User: My target is a bacterial ParB-like nuclease: MPAQQHMERANLADLRPTQMTVGAAEVAAKRTQWAQLKPDAREKLLQSHWFPAVRGPRGRFYIVDHHHLGQALIEEAQNDVWVMQLADYSHIDSLGGNAGDNDMFWRVMEFHHWAHPYDEKGRRCSFSAIPKQLGQLNDDPYRSLAGEVRKAGGYSKDAAPYTEFLWADFFRPQFDKKQLSTADGGGLSAAAISKAVVLARSPAAEFLPGWSGTGMQTVANPHRKK

My starting design is a nanobody: QVQLVESGGGMVQPGGSLRLSCAASGFTFGNYVMSWVRRAPGKGPEWVSYISSNTGYTDYADSVKGRFTISRDNAKNTLYLQMNSLKPEDTALYYCARQDLSGGSDSEIIWGQGTQVTVSS

This is the structural model for those sequences.
């Protein structure tokens, strides 16, 4: 176990989120994968999924990634994870923590693309609306759709900040919320995913990071005549 | 395919220096946090250093602070670790690691094969 100043084991219950939503389908998939792992494989997963975090006011860790995994692990009653400290802004304590949109901590976090204060309808909110605990994030089914479309080859993974949230916002006016779910919310509709993949590869999406419709959609012409 | 290949390890006397390199391929290198991690004989992994993608922010384990310097050359898709004033306790297999800091990405950490550093008197 490392005793490093900037890599430490931290209790999931003490970690603060930096976004407001997750995709419930993605959380559920991560829970299923976790439940199937033996104890040594679980520890190996934790060692390969360090939670990147910023130490903020009152010495708290604010995670900047792995919100889906974090929520899944809380729901599976995991106690702690490995945290990788990216920065220490705890000296901002004199500013009163998460006191709203003029909070210098959150302004710096947003500057670094370490905050996403958007609700499940895609609306920008104040930083104070970001939940205080993992496990309190709201479901955005369009975020689930964006994740499934990427897995299905609709667009490529891109390191641009919040790529999958941009794709979620692109899909949001394109699909009625009822179209996304199978009965009772057991998962995303395969029809919705297929339609979203076609849309993601179309020219309508070419401005989005990870767009990959530049010819890999082409298939052999079936109209060859004898 | 994503690949990380470490090199530059070897044997060195205490007080010596080595420069490790990590060649990255299969992804847009400049957009990722990169880290060095080491595993000494009979011990678990120990984080050494990282360098951020967008700010150039760096940080180091206390055991190497002031002696090691992490850097990156995004044009060459290469991560470096300059190791000075090496001590026997720095003997380890050194790994390059990639972590995606794109918000909401949920990427796993990708590891290289490692390069051996041995410091012996």
């Amino acid at each position: 176990m490392p005793a490093q100043q900037h890599m430490e084991r931290a209790n999931l219950a003490d970690l603060r989120p930096t976004q407001m939503t997750v995709g419930a389908a993605e959380v559920a998939a991560k829970r299923t994968q976790w439940a199937q792992l033996k104890p040594d494989a679980r520890e190996k997963l934790l060692q390969s999924h360090w939670f990147p975090a910023v130490r903020g006011p009152r010495g708290r860790f604010y995670i900047v990634d792995h919100h889906h995994l974090g929520q899944a692990l809380i729901e599976e009653a995991q106690n702690d994870v490995w945290v990788m400290q990216l920065a220490d802004y705890s000296h901002i304590d004199s500013l009163g923590g998460n006191a709203g949109d003029n909070d210098m901590f959150w302004r710096v976090m947003e500057f670094h693309h370490w905050a996403h204060p958007y609700d499940e309808k895609g609306r920008r909110c104040s930083f104070s609306a970001i939940p205080k605990q993992l496990g309190q994030l709201n479901d955005d089914p369009y975020r689930s759709l964006a994740g499934e479309v990427r897995k299905a080859g609709g667009y490529s993974k891109d390191a641009a900040p919040y790529t999958e949230f941009l794709w979620a916002d692109f899909f949001r006016p394109q699909f009625d919320k009822k179209q996304l779910s199978t009965a009772d919310g057991g998962g995303l509709s395969a029809a919705a995913i297929s339609k979203a993949v076609v849309l993601a590869r179309s020219p309508a999406a070419e401005f989005l990071p990870g767009w990959s419709g530049t010819g890999m959609q082409t298939v052999a012409n079936p109209h060859r005549k004898k | 395919q994503v690949q990380l290949v470490e090199s530059g390890g070897g044997m060195v006397q205490p007080g010596g220096s080595l420069r490790l390199s990590c060649a990255a391929s299969g992804f847009t290198f400049g957009n990722y946090v990169m880290s060095w991690v080491r595993r000494a004989p009979g011990k678990g992994p120990e984080w050494v250093s990282y360098i951020s993608s967008n700010t150039g922010y760096t940080d180091y384990a206390d055991s190497v602070k002031g002696r090691f310097t992490i850097s990156r050359d995004n044009a060459k898709n290469t991560l470096y670790l300059q190791m000075n004033s090496l001590k026997p306790e720095d003997t380890a297999l050194y790994y390059c690691a990639r972590q995606d800091l794109s918000g909401g990405s949920d990427s796993e950490i990708i590891w290289g094969q490692g390069t051996q550093v041995t410091v012996s008197s």

How does it sit on the target?

Model: It has no reliable placement, so its contacts cannot be named. Nothing here has been assayed; all structures and effects on binding are a model's predictions. Residues are numbered sequentially along each chain, not by an antibody scheme.

User: With that as the working design, can I order D59I/G104A/I109L without worrying about losing binding?

Model: No, binding is predicted to drop. These replacements remove a CDR2 charge and modestly reshape CDR3, but the mutant has no settled pose to explain the loss.

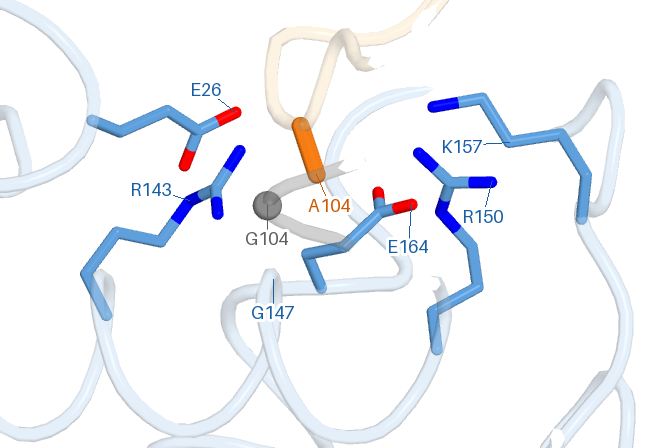
G104A is overlaid near target E26, R150 and E164, with the old side chain gray, the new one orange and target residues blue. Dashes in these pictures mark polar contacts in a single prediction; the discussion ignores those that don't recur across predictions.

User: Would D100G/I109V, both in CDR3, compromise the binder's hold?

Model: Yes, the predicted hold weakens. Glycine may make the loop floppier, though the pose remains uncertain.

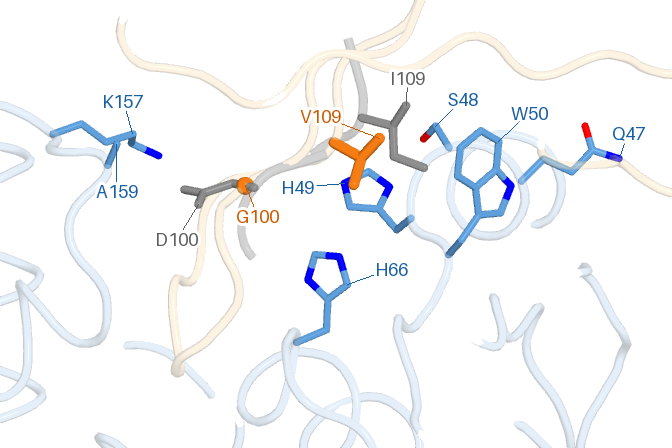
D100G/I109V is shown with target H49, W50, H66 and K157.

User: What would you expect Q99Y/G104I to do to binding strength?

Model: I would expect it to weaken. CDR3 gains two bulky side chains without finding a definite seat.

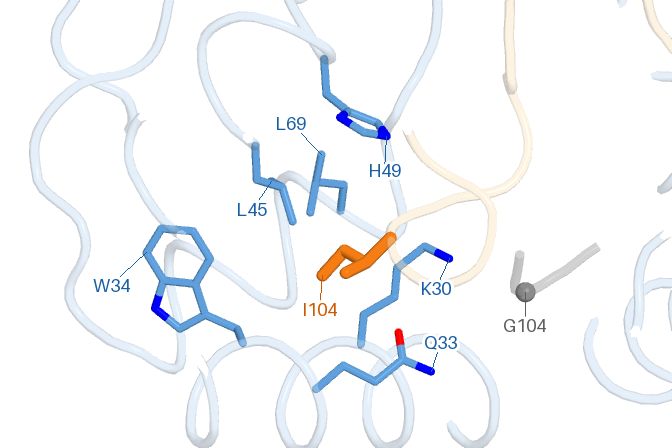
G104I is overlaid near target K30, W34 and H49.

User: Is S52N, in CDR2, safe to order on its own?

Model: No, predicted binding falls. One small polar side chain replaces another, and no dependable contacts explain the result.

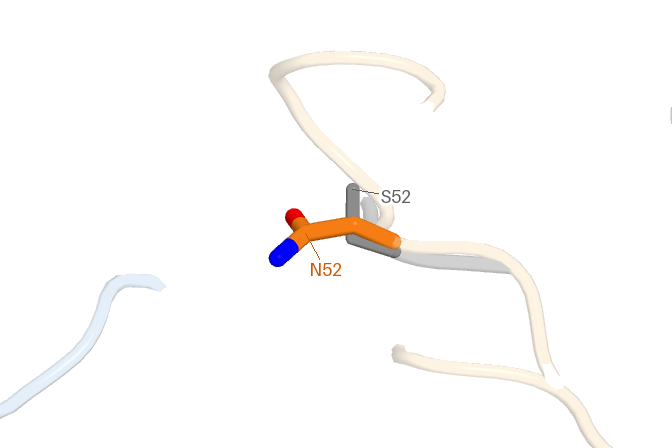
S52N is overlaid with no target residue close enough to draw.

User: Is T55K/G103Y/I109E likely to loosen the hold?

Model: Yes, a looser hold is predicted. Adding charges to CDR2 and CDR3 and a ring at binder position 103 leaves the placement unresolved.

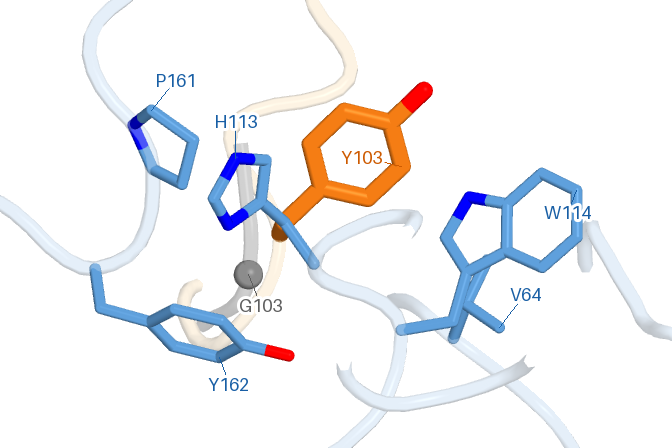
G103Y is shown with target V64, W114 and Y162.

User: What should S35Y/D106K/S107Y do to binding, if anything?

Model: Weaken it, by prediction. CDR1 and CDR3 each gain a tyrosine and a CDR3 charge flips, but their effects cannot be separated.

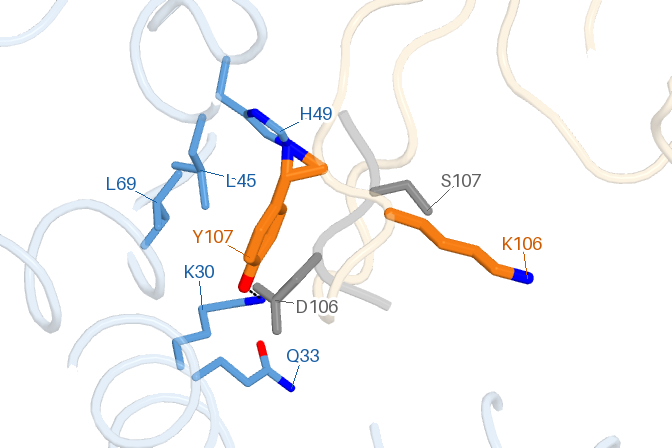
D106K/S107Y is overlaid near target K30, L45 and H49.

User: Can I order N31R/D106Y, in CDR1 and CDR3, and keep binding?

Model: No, binding is expected to decline. The binder becomes more positive, still without a trustworthy pose.

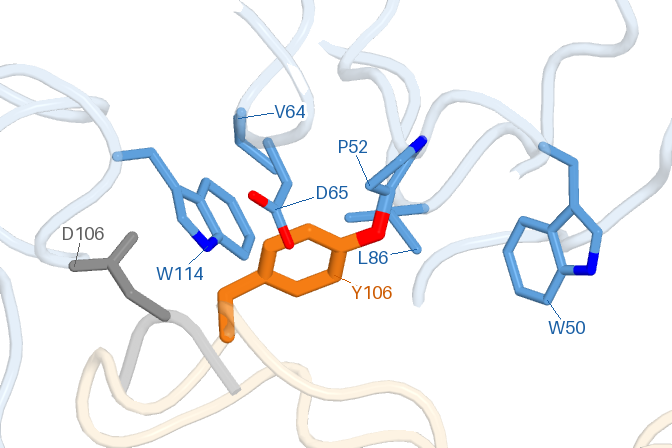
D106Y is overlaid near target W50, V64 and W114.

User: Would S53G/T55G put the hold at risk?

Model: Yes, the modelled hold slips. Two glycines might leave CDR2 too flexible, but there are no reliable contacts to check. The starting sequence remains the working design.

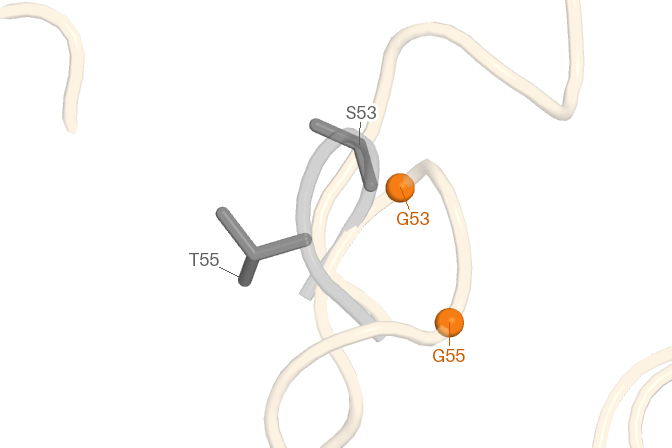
S53G/T55G is overlaid with no target residue within drawing range.

User: How would you expect S52N/G104Y to affect binding?

Model: Neither old residue has an assignable contact, and the pair is predicted to strengthen binding. A clear pose now appears. Binder Y104 lies against target R150, K157, T163 and E164 and hydrogen-bonds to the backbone of target D158, while binder N52 only grazes target W114.

Since S52N alone fares worse, the tyrosine probably drives the gain, though it may need its partner. Its ring can rest along long charged side chains while its hydroxyl takes a polar partner, a combination alanine and isoleucine lack. This becomes the working design.

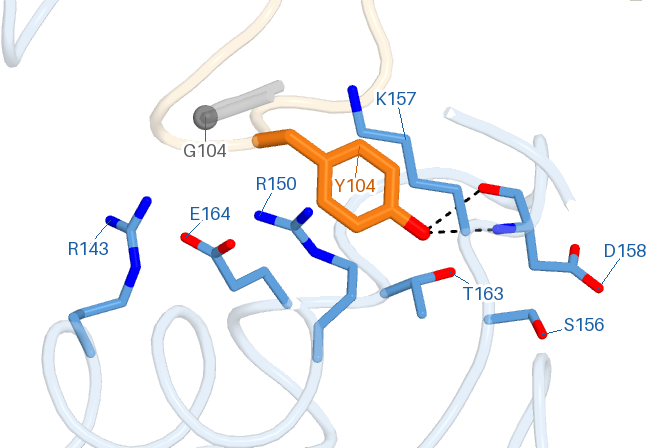
G104Y is shown with target R150, K157, D158 and E164.

User: Can I order Y50V without sacrificing binding?

Model: Binder Y50, in CDR2, rests on target Q85 and L86. Yes, binding is predicted to improve. Valine hardly reaches those residues, but binder S35 now meets target M84. The smaller side chain may let this face settle differently. Y50V is carried forward.

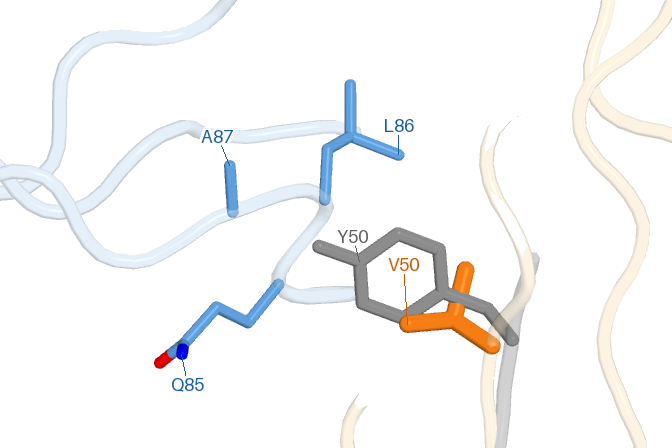
Y50V is shown with target Q85, L86 and A87.

User: Would Y57R compromise the hold?

Model: Binder Y57, also in CDR2, covers target L86 and A87. Yes, the predicted hold weakens severely, and the pose becomes uncertain. A charged, flexible arginine is probably a poor substitute for a ring on this nonpolar patch. Y57 stays.

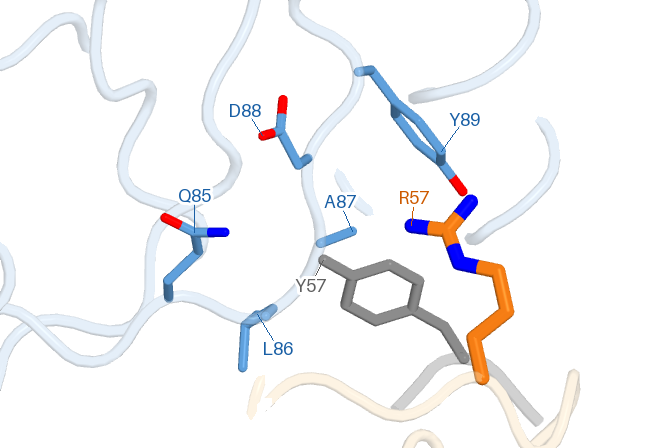
Y57R is overlaid near target Q85, L86 and A87.

User: What would S105L/I109L do to predicted binding strength?

Model: In CDR3, binder S105 nestles against target E26 and H68 and hydrogen-bonds to target E164 through both backbone and side chain. Binder I109 contacts target H49 and W50. Predicted binding weakens greatly, and no dependable pose survives.

Leucine at 105 removes a hydroxyl and adds bulk in a polar spot, a plausible cause, though the altered branching at 109 may also matter. Neither is kept.

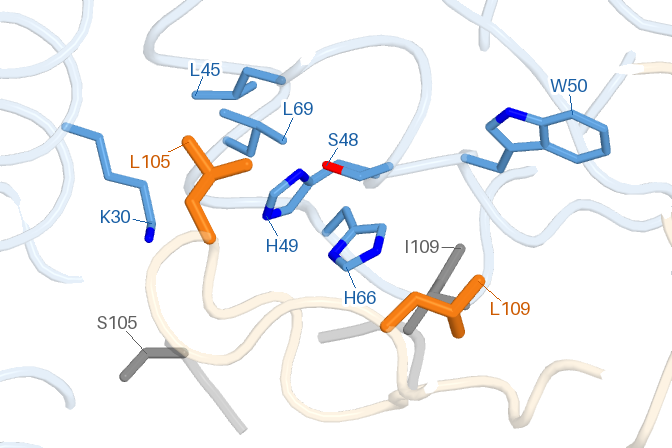
S105L/I109L is overlaid near target H49, W50 and H66.

User: Can I order F29S/S102T without fear of a drop in predicted binding?

Model: Binder F29, in CDR1, has no consistent target contact, while binder S102, in CDR3, hydrogen-bonds to the backbones of target A159 and Y162. Yes, binding is expected to improve.

Binder T102 keeps the backbone-to-backbone bond with target Y162 and trades the bond to A159 for packing, perhaps through its extra methyl. Binder S29 brushes that same alanine. Elsewhere, binder V33 meets target L86 and binder Q99 bonds to target H66, while binder S35 leaves target M84. Either replacement could be responsible, and both join the working design.

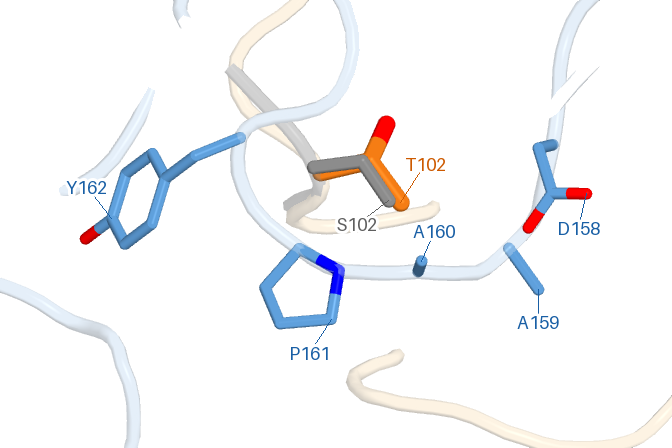
S102T is shown with target A159, P161 and Y162.

User: Would M34L/V50Y/T55I undermine the hold?

Model: Binder M34, in CDR1, makes no lasting contact. In CDR2, V50 now sits against target M84, and binder T55 against target H112. A loss is unlikely; the predicted hold tightens.

The restored binder Y50 contacts target M84 and Q85 and hydrogen-bonds to the latter's backbone. Binder I55 skims target L86, A87, Y89 and H112, while binder L34 stays off the interface. Binder N31, N54 and Y57 gain contacts with target H113, W114 and Q85 respectively, while binder V33 and E108 lose theirs with target L86 and H49.

Valine beats tyrosine in the earlier background, so either the preference at 50 depends on its surroundings or the other replacements outweigh a cost. All three are kept.

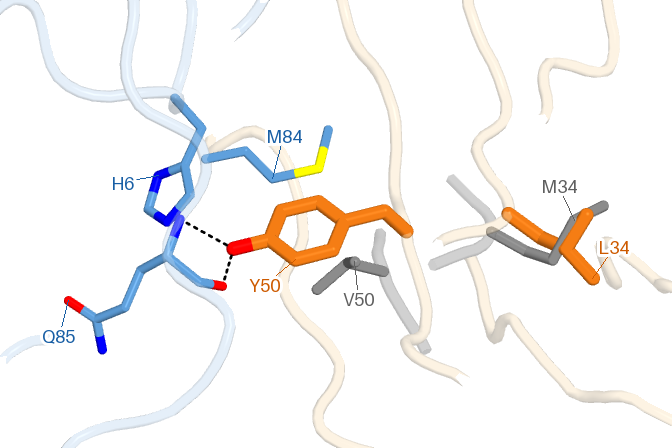
M34L/V50Y is shown with target H6, M84 and Q85.

User: What effect on binding do you expect from V33L/Y104S?

Model: Binder V33, in CDR1, touches target M84, and binder Y104 retains its place among target R150, K157, D158, T163 and E164. The pair is predicted to weaken binding.

Binder L33 still touches target M84, but binder S104 makes only a backbone hydrogen bond to target D65. Binder S105 gains bonds to target E26 and H68, while other contacts go, including binder L101 with target V64. Losing the ring is the likelier cause, although it is not isolated. The working design is unchanged.

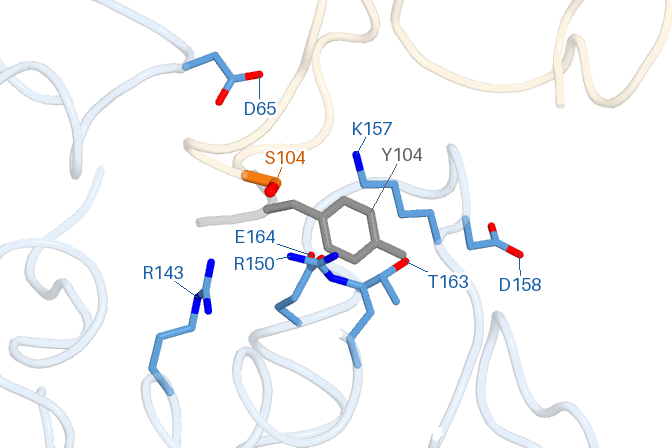
Y104S is shown with target D65, R150, K157 and E164.

User: Can I order F27I/L101D/T102P and count on keeping binding?

Model: Binder F27, in CDR1, and T102 both touch target A159, with T102 also bonded to the backbone of target Y162. Binder L101 sits against target P52, V64 and L86. No, predicted binding drops sharply, and the placement is no longer reliable.

Aspartate would put a charge in a greasy patch, and proline lacks a backbone NH to donate. Either could explain the loss, as could removing the ring at 27. None is kept.

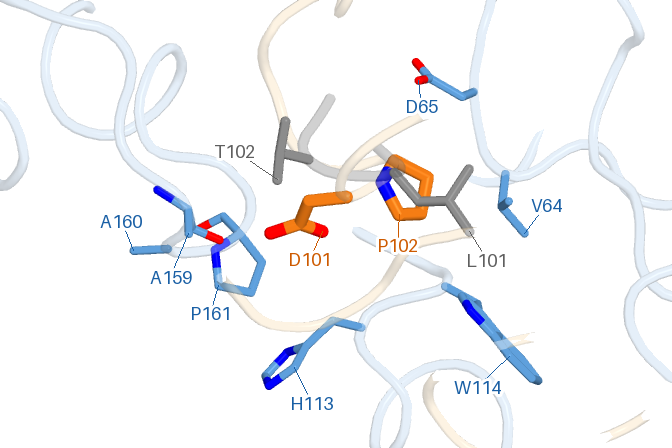
L101D/T102P is overlaid near target V64, W114 and A159.

User: Which design comes out best overall?

Model: The one carrying F29S/M34L/S52N/T55I/S102T/G104Y, which has a confidently modelled interface and is predicted to bind far better than the start: QVQLVESGGGMVQPGGSLRLSCAASGFTSGNYVLSWVRRAPGKGPEWVSYINSNIGYTDYADSVKGRFTISRDNAKNTLYLQMNSLKPEDTALYYCARQDLTGYSDSEIIWGQGTQVTVSS

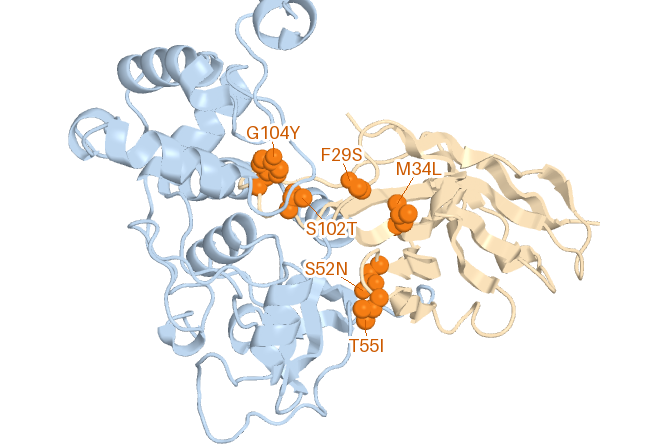
The whole complex shows the target in pale blue and the binder in pale orange, with side chains that differ from the start as orange spheres.

User: What does this target want from a binder?

Model: The predictions favor a CDR3 that combines packing with hydrogen bonds. That means tyrosine at 104 against target R150 and K157, a hydrophobic residue at 101 against target P52, V64 and L86, and a small polar residue at 105 for target E164. Binder T102 pairs its backbone with target Y162, binder D106 forms salt bridges with target R150 and K157, and binder I109 covers target W50.

In CDR2, they favor an aromatic ring at 57 over target L86 and A87, while position 50 accepts valine or tyrosine depending on context. Binder N31 and N54 add hydrogen bonds along target H112 to W114.

They disfavor arginine at binder position 57. Less certainly, because these replacements come in combinations, they argue against charge at 101, proline at 102, a small residue at 104 and hydrophobic bulk at 105.